# Side-chain changes in a nanobody against an HxsD-like protein

The target is an HxsD-like protein from Negativicutes, possibly a single domain of it. Its binding site combines a helical face with neighbouring loops and a strand residue.

Target sequence: MNDSRDVKKSIMREYPQLLYPRSVIEQAVSDYAHICRIDLQTGPQVTICRFYDSRAPLQLTVQEFSNYLIELINKRGTSCLS

Starting nanobody (VHH): QVQLQESGGGLVQPGGSLTLSCAASGYTDGIILMGWFRQAPGKENEGVAAISVRDGSTTYADSVKGRFTISRDNAKDTVYLRMNSLKPEDTAIYYCASVNLNPRYGSGGEYWGQGTQVTVSS

In silico complex, binder last:
């Protein structure tokens, strides 16, 4: 769990790029655009997502987003891995 | 709950070979992806190789392509990392990880093993 003590009420998650392809993360961010704001920072090993300004409780939103990523990976098969 | 158990680490000379195993147990029917990561002293955790449970497709870090092979035994919920032409810079703790459909809060549906040490030294 990323640091939830941020007084700006944001949550950060790191997603290892080997496990979570960037294209899947970008699709999920697009799908969540009217639910919460998500800033992406892409490095060589991880993608960092910062979640804030959520219309629903923030911690629940982040948990659902992470589950959604896994569903997208499962549905897309091999086209997402590279 | 998924448990991942690595084995096969050890001390090996440069140019040598080693095969790591990762056995998954518990709630394994939702696993969709398995992979290997490593952490060398003083360095960040880096991805090494991953394999899709659905179709067997693989991805490798550039630093290991042509030397390492990930494979999976469908009948045993086990993945292997065959490491050939080992170099001192491959020295690290190697971790197995999985991505699982079964919804678990916290680390985004990921499960991690405890790690196995690989040391490449003359």
């Amino acid at each position: 769990m990323n640091d939830s003590r941020d007084v700006k009420k944001s949550i950060m998650r790191e997603y290892p790029q080997l496990l979570y392809p960037r294209s899947v993360i970008e699709q999920a961010v697009s799908d969540y655009a009217h639910i919460c704001r998500i800033d992406l920072q892409t490095g060589p090993q991880v993608t960092i997502c910062r979640f804030y300004d959520s219309r629903a409780p923030l911690q629940l939103t982040v948990q659902e987003f992470s589950n959604y990523l896994i569903e997208l990976i499962n549905k897309r098969g091999t086209s997402c891995l590279s | 709950q998924v448990q991942l158990q690595e084995s096969g680490g050890g001390l090996v000379q440069p140019g040598g070979s080693l095969t790591l195993s990762c056995a998954a147990s518990g709630y394994t029917d939702g696993i969709i992806l398995m992979g290997w990561f490593r952490q060398a002293p003083g360095k960040e955790n880096e991805g090494v190789a991953a394999i899709s449970v659905r179709d067997g497709s693989t991805t490798y870090a550039d630093s290991v392509k042509g030397r390492f092979t990930i494979s999976r035994d469908n009948a045993k919920d086990t993945v292997y990392l065959r490491m050939n032409s080992l170099k001192p810079e491959d020295t690290a703790i190697y971790y197995c990880a999985s991505v699982n459909l079964n919804p678990r809060y916290g680390s985004g549906g990921e499960y991690w093993g405890q790690g196995t040490q690989v040391t490449v030294s003359s």

Residues are numbered sequentially along each chain, not by an antibody scheme. All structures and outcomes here are computed predictions, not laboratory measurements.

In the starting model, the binder's Ile32, Val99 and Leu101 gather around Ile70 on the target helix. Its Leu33, Phe37, Ala50 and Glu110 cover a second patch, formed by target Pro16, Leu18, Leu19 and Tyr20. Each variant is built from and compared with the reference, the best design so far, which is initially the starting nanobody.

## Asp55 to Glu and Gly106 to Asn

Changing Asp55 to Glu and Gly106 to Asn is a large predicted loss for binding. In the reference, CDR2's Asp55 hydrogen-bonds to target Thr78, while CDR3's Gly106 has no steady contact. The variant cannot be placed reliably. A longer acid may misalign the bond, or CDR3 may need glycine's flexibility.

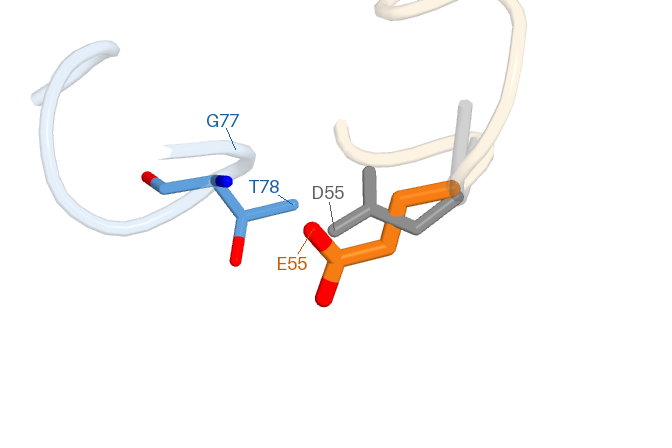
Asp55 to Glu, overlaid on the reference pose, with the old side chain gray, the new one orange, and target Gly77 and Thr78 blue. Dashes in these pictures mark polar contacts in a single prediction; some don't hold up in repeat predictions, and the text doesn't count them.

## Ala50 to Pro

With Ala50 changed to Pro, predicted affinity falls. This CDR2 alanine rests against target Leu18, whereas the variant's binding geometry is uncertain. Proline restricts the backbone and lacks an amide hydrogen, so it may distort the segment.

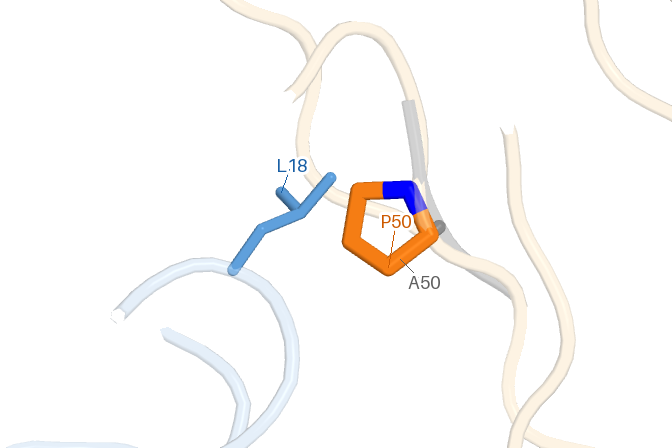
Ala50 to Pro, overlaid on the reference pose beside target Leu18.

## Leu33 to Val and Glu110 to Phe

For Leu33 to Val with Glu110 to Phe, the takeaway is that modelled binding deteriorates sharply. CDR1's Leu33 contacts target Leu19 and Leu81, and CDR3's Glu110 hydrogen-bonds to target Tyr20. No dependable pose emerges. Valine has less reach and phenylalanine cannot make that bond, so either could be responsible.

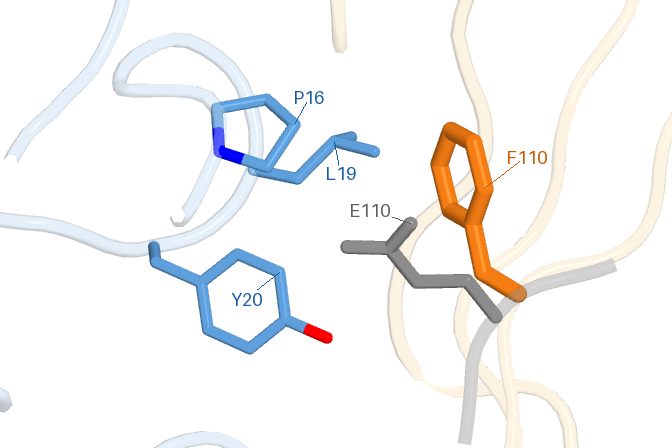
Glu110 to Phe, with target Pro16, Leu19 and Tyr20.

## Leu101 to Gln and Glu110 to Trp

When Leu101 becomes Gln and Glu110 becomes Trp, binding drops, according to the model. CDR3's Leu101 lies against target Ile70, Glu71 and Asn74. The new contacts are uncertain, but glutamine is less hydrophobic, and tryptophan removes the carboxylate that pairs with target Tyr20.

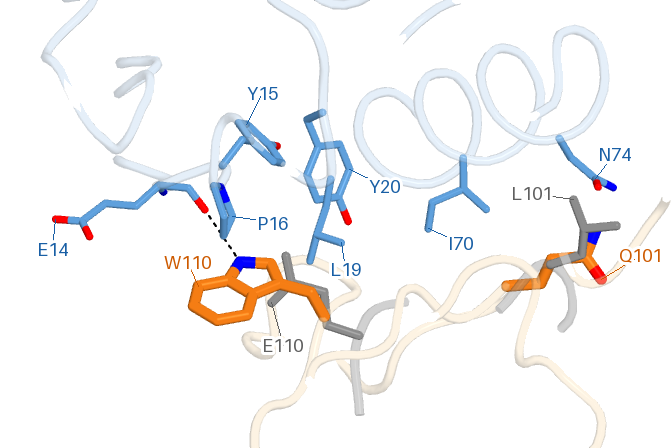
Glu110 to Trp and Leu101 to Gln, with target residues including Leu19, Tyr20, Ile70 and Asn74.

## Ser52 to Asn, Ser57 to Leu and Ser107 to Ala

Carrying Ser52 to Asn, Ser57 to Leu and Ser107 to Ala, the nanobody is predicted to bind more strongly than the reference. In CDR2, position 52 trades a faint contact with target Leu81 for one with Gly77, and Leu57 meets target Thr78 as serine did. CDR3's position 107 still has no steady partner, and Leu33 loses target Leu81.

Leucine may bury more of the threonine, although the contacts do not single out a cause. All three changes are carried forward.

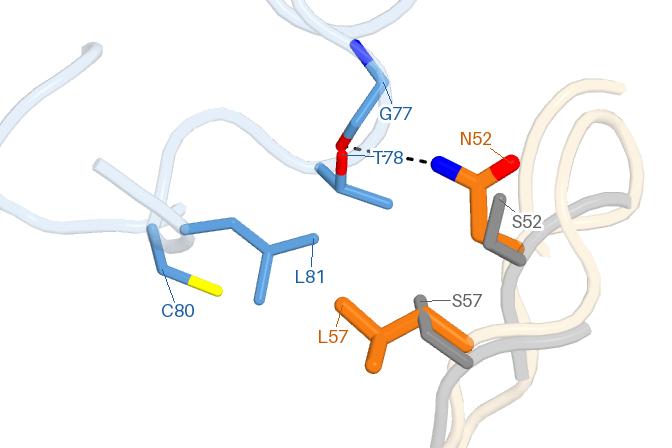
Ser57 to Leu and Ser52 to Asn, with target Gly77, Thr78, Cys80 and Leu81.

## Ile32 to Val and Glu110 to Tyr

Ile32 to Val with Glu110 to Tyr is a large loss for computed binding. In the reference, CDR1's Ile32 sits against target Ile70, Ile73 and Asn74, and Glu110 bonds to target Tyr20. The variant has no reliable placement. Valine removes only one carbon, so replacing the acid with a ring is the more drastic change, but their effects are not separated.

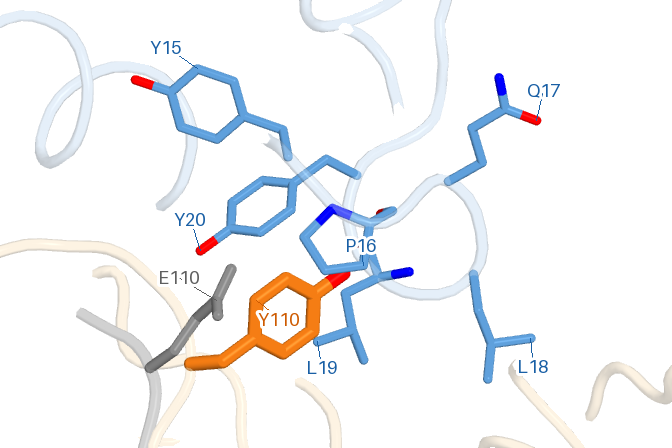
Glu110 to Tyr, overlaid on the reference pose near target Tyr15 through Tyr20.

## Ala97 to Phe and Gly108 to Trp

With Ala97 to Phe and Gly108 to Trp introduced, expected affinity falls steeply. These small CDR3 residues graze target Leu19 and Ile70, respectively. The variant's pose is unresolved, and large rings may crowd the interface or reshape the loop.

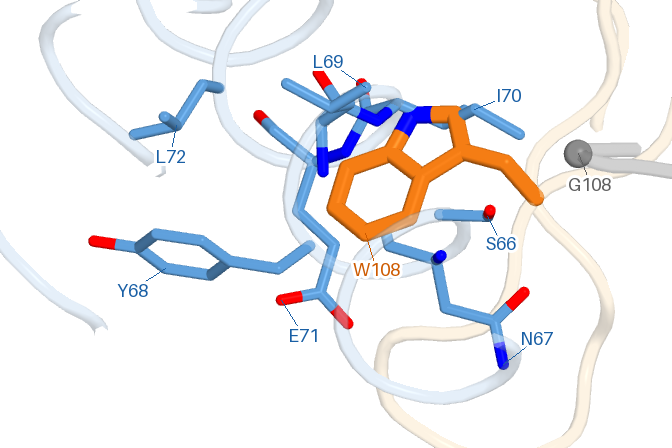
Gly108 to Trp, overlaid on the reference pose beside target Ser66 through Leu72.

## Ile32 to Thr, Leu33 to Tyr and Leu101 to Val

The verdict on Ile32 to Thr, Leu33 to Tyr and Leu101 to Val is that predicted binding deteriorates greatly. All three original residues contact the target helix, with Leu33 bridging target Ile73 and Leu19. The model cannot settle on a complex, perhaps because this hydrophobic surface changes in both shape and polarity.

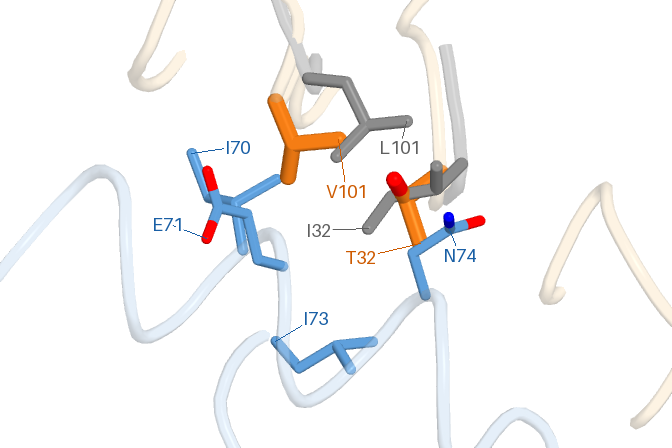
Leu101 to Val and Ile32 to Thr, overlaid on the reference pose with target Ile70, Glu71, Ile73 and Asn74.

## Asn100 to Ala

When Asn100 becomes Ala, modelled binding rises. Both side chains only brush target Ile70, but Glu110 regains a contact with target Leu19. The benefit is probably indirect, with alanine letting CDR3 sit more favourably. This variant becomes the reference.

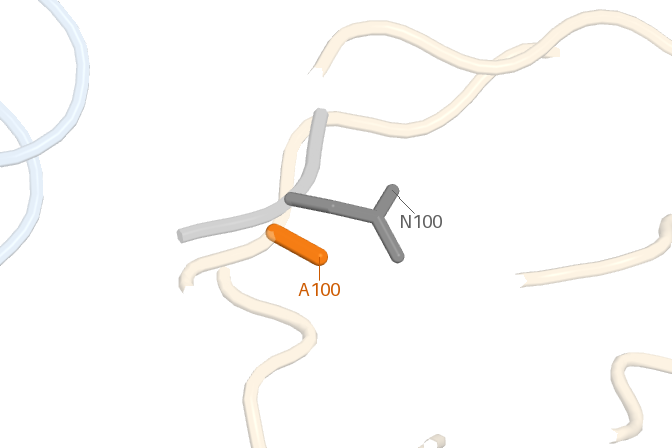
Asn100 to Ala, with no target residue close enough to be drawn.

## Leu33 to Tyr, Gly109 to Met and Glu110 to Ile

Carrying Leu33 to Tyr, Gly109 to Met and Glu110 to Ile, the nanobody is expected to bind far more weakly. In the reference, Leu33 meets target Leu19 and Ile73, CDR3's Gly109 skims target Ile70, and Glu110 bonds to target Tyr20. Added bulk and loss of that bond are plausible causes, though no trustworthy pose distinguishes them.

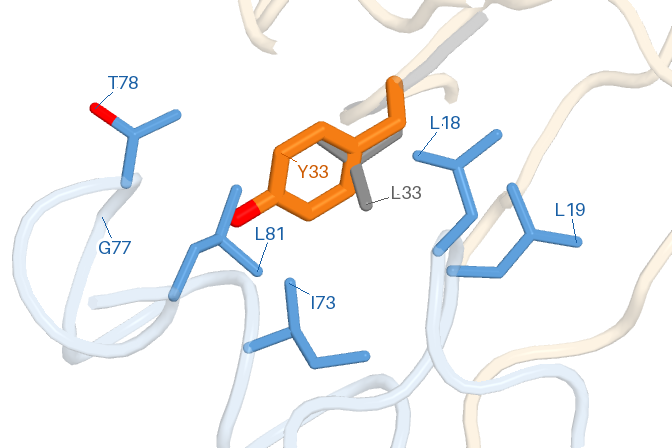
Leu33 to Tyr, overlaid on the reference pose among target residues including Leu19, Ile73 and Leu81.

## Asn52 to Arg and Ala107 to Ser

Asn52 to Arg with Ala107 back to Ser is a predicted gain for binding. Asn52 only grazes target Gly77 and Thr78, whereas Arg52 hydrogen-bonds to the backbone of target Ile73 and Arg76. Its long, cationic side chain plausibly suits carbonyls exposed at the helix end. Position 107 exchanges a light touch on target Asn67 for closer contact with Gln63.

Elsewhere, Arg54 gains bonds to the backbone of target Asn74 and Arg76, Leu57 reaches target Leu81, and Leu101 loses target Asn74. Both changes enter the reference and share the credit.

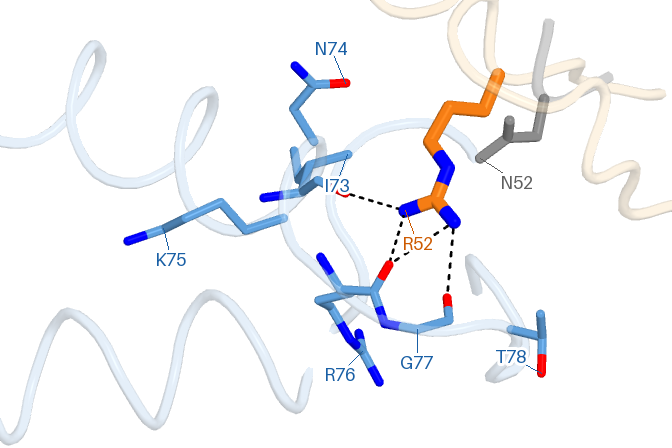
Asn52 to Arg, with target Ile73 through Thr78.

## Leu33 to Tyr, Leu57 to Ser and Glu110 to Met

With Leu33 to Tyr, Leu57 to Ser and Glu110 to Met introduced, computed affinity falls sharply. In the reference, Leu33 covers target Leu19, Leu57 covers target Thr78 and Leu81, and Glu110 meets target Pro16 and Tyr20. The variant cannot be positioned with confidence, possibly because two hydrophobic contacts and a hydrogen bond are disturbed together.

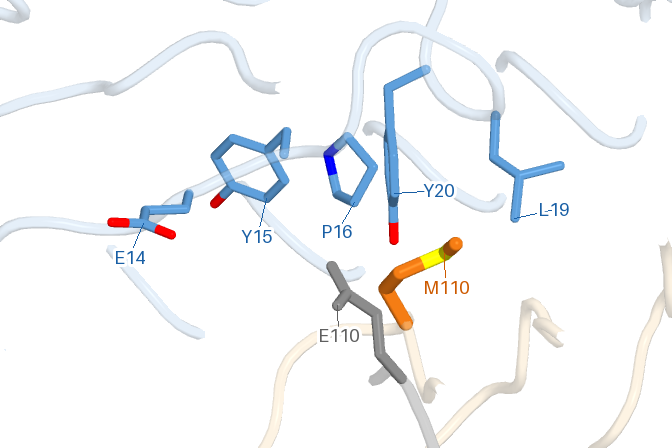
Glu110 to Met, with target residues including Pro16, Leu19 and Tyr20.

## Ala50 to Ile, Leu101 to Trp and Gly108 to Thr

For Ala50 to Ile, Leu101 to Trp and Gly108 to Thr, the result is much poorer predicted binding. Ala50 adjoins target Leu18, Leu101 lies along the target helix, and the Gly108 backbone bonds to target Asn67. Every replacement is larger, which suggests crowding, but the new arrangement is uncertain.

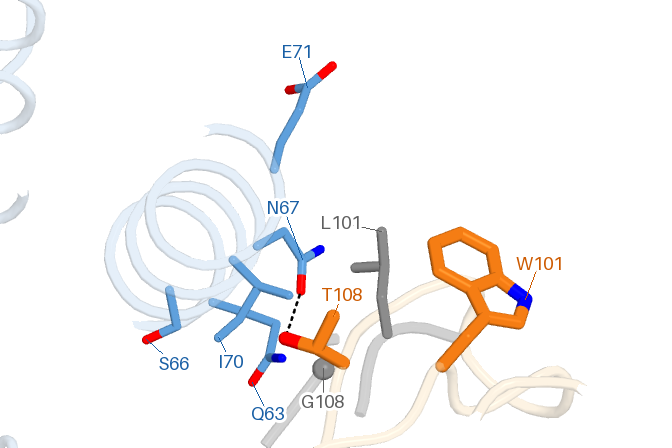
Gly108 to Thr and Leu101 to Trp, with target residues including Asn67, Ile70 and Glu71.

## Ala50 to Glu and Ser107 to Gly

When Ala50 becomes Glu and Ser107 becomes Gly, binding drops heavily in the model. The pose shifts, leaving Glu50 scarcely touching target Leu18, while position 107 leaves target Gln63 and only brushes Asn67. Leu33 loses target Leu19, Leu57 loses target Leu81, and Arg54 loses its bond to target Arg76. A charge beside the hydrophobic patch may displace the binder, though glycine could contribute.

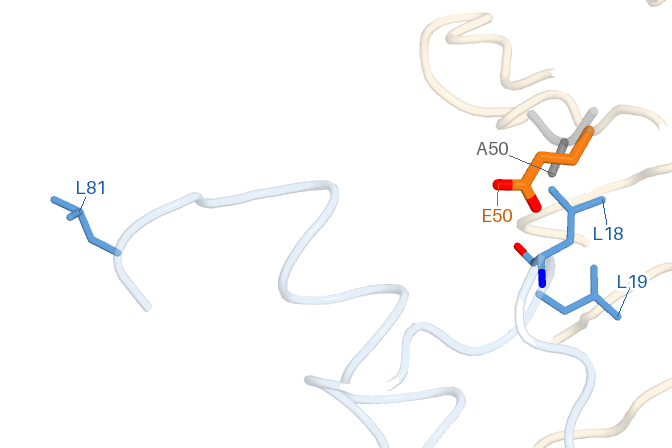
Ala50 to Glu, with target Leu18, Leu19 and Leu81.

## Leu57 to Thr and Glu110 to Phe

Carrying Leu57 to Thr and Glu110 to Phe, the nanobody is predicted to be a far weaker binder. Its placement is unreliable. Threonine may cover target Thr78 and Leu81 less well than leucine, and phenylalanine again forfeits the bond to target Tyr20.

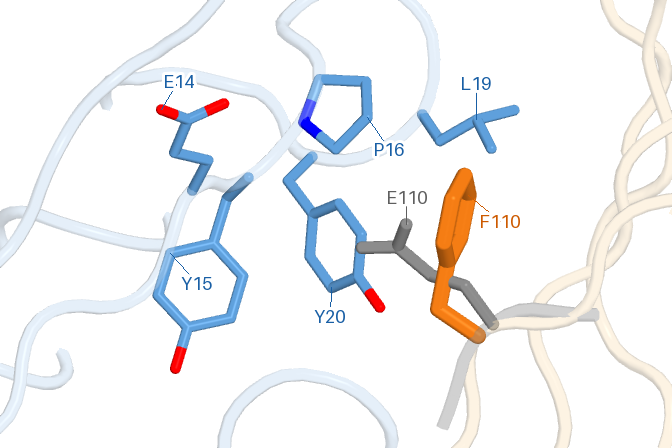
Glu110 to Phe, with target Glu14, Tyr15, Pro16, Leu19 and Tyr20.

## Ile32 to Leu and Leu33 to Tyr

Ile32 to Leu with Leu33 to Tyr is a large loss for modelled binding. Leu32 keeps the same helix partners, but position 33 moves from target Leu19 to Ile73. Arg52 loses both bonds to the target backbone, and Arg54 loses its bond to the backbone of target Asn74.

New contacts, from Arg54 to target Gly77 and Thr78 and from Leu101 to target Asn74, do not compensate. Tyrosine's bulk may unsettle CDR2, although it is never tested alone.

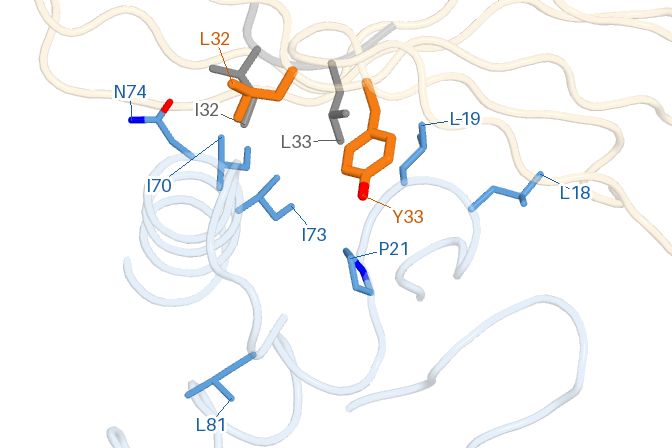
Ile32 to Leu and Leu33 to Tyr, with target residues including Leu19, Ile70, Ile73 and Asn74.

## Ile32 to Val and Ser107 to Lys

With Ile32 to Val and Ser107 to Lys introduced, predicted affinity rises. Val32 retains target Ile70, Ile73 and Asn74, while position 107 gives up target Gln63 for a glancing contact with Asn67. These contacts do not explain the gain. Valine's acceptability here does suggest that Glu110 to Tyr drove the loss when those two were paired. Both new changes are kept.

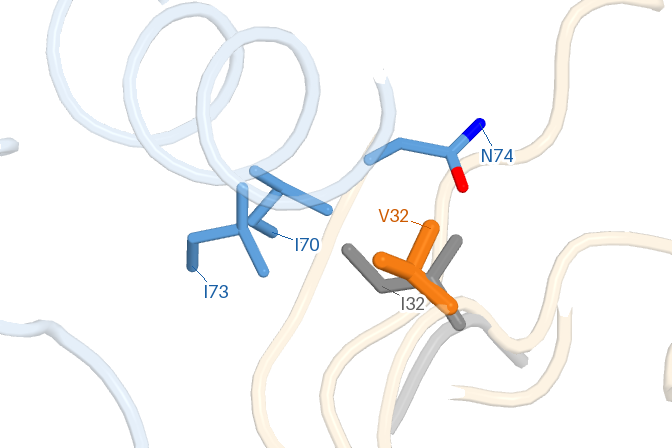
Ile32 to Val, with target Ile70, Ile73 and Asn74.

## The resulting design

This last variant is the best overall, with far better predicted binding than the start. Its net changes are Ile32 to Val, Ser52 to Arg, Ser57 to Leu, Asn100 to Ala and Ser107 to Lys, and its interface is modelled with confidence.

Final sequence: QVQLQESGGGLVQPGGSLTLSCAASGYTDGIVLMGWFRQAPGKENEGVAAIRVRDGLTTYADSVKGRFTISRDNAKDTVYLRMNSLKPEDTAIYYCASVALNPRYGKGGEYWGQGTQVTVSS

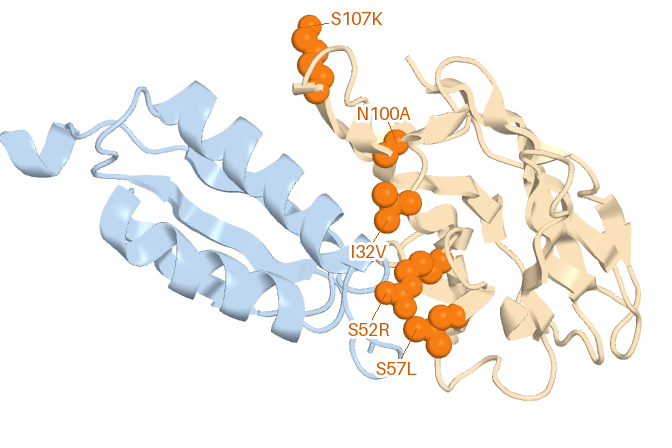
The final complex, with the target pale blue, the binder pale orange, and side chains that differ from the start as orange spheres.

## What this target wants from a binder

The predictions favour medium-sized aliphatic residues against the target helix, supplied by Val32, Val99 and Leu101. They also favour hydrophobic cover for target Leu18 and Leu19 from Leu33, framework Phe37 and a small Ala50, and for target Thr78 and Leu81 from Leu57.

Around these contacts, the favoured binder makes hydrogen bonds: Arg52 and Arg54 to the target backbone at the helix end, Glu110 to target Tyr20, and the Gly47 and Gly108 backbones to target Gln45 and Asn67, respectively. Alanine is preferred to asparagine at binder position 100.

The predictions disfavour proline at binder position 50. They also rank lower every variant that replaces Glu110, puts tyrosine at 33, or enlarges Ala50 or Gly108. Apart from the proline, those changes always come with others, so they are patterns to avoid rather than isolated effects.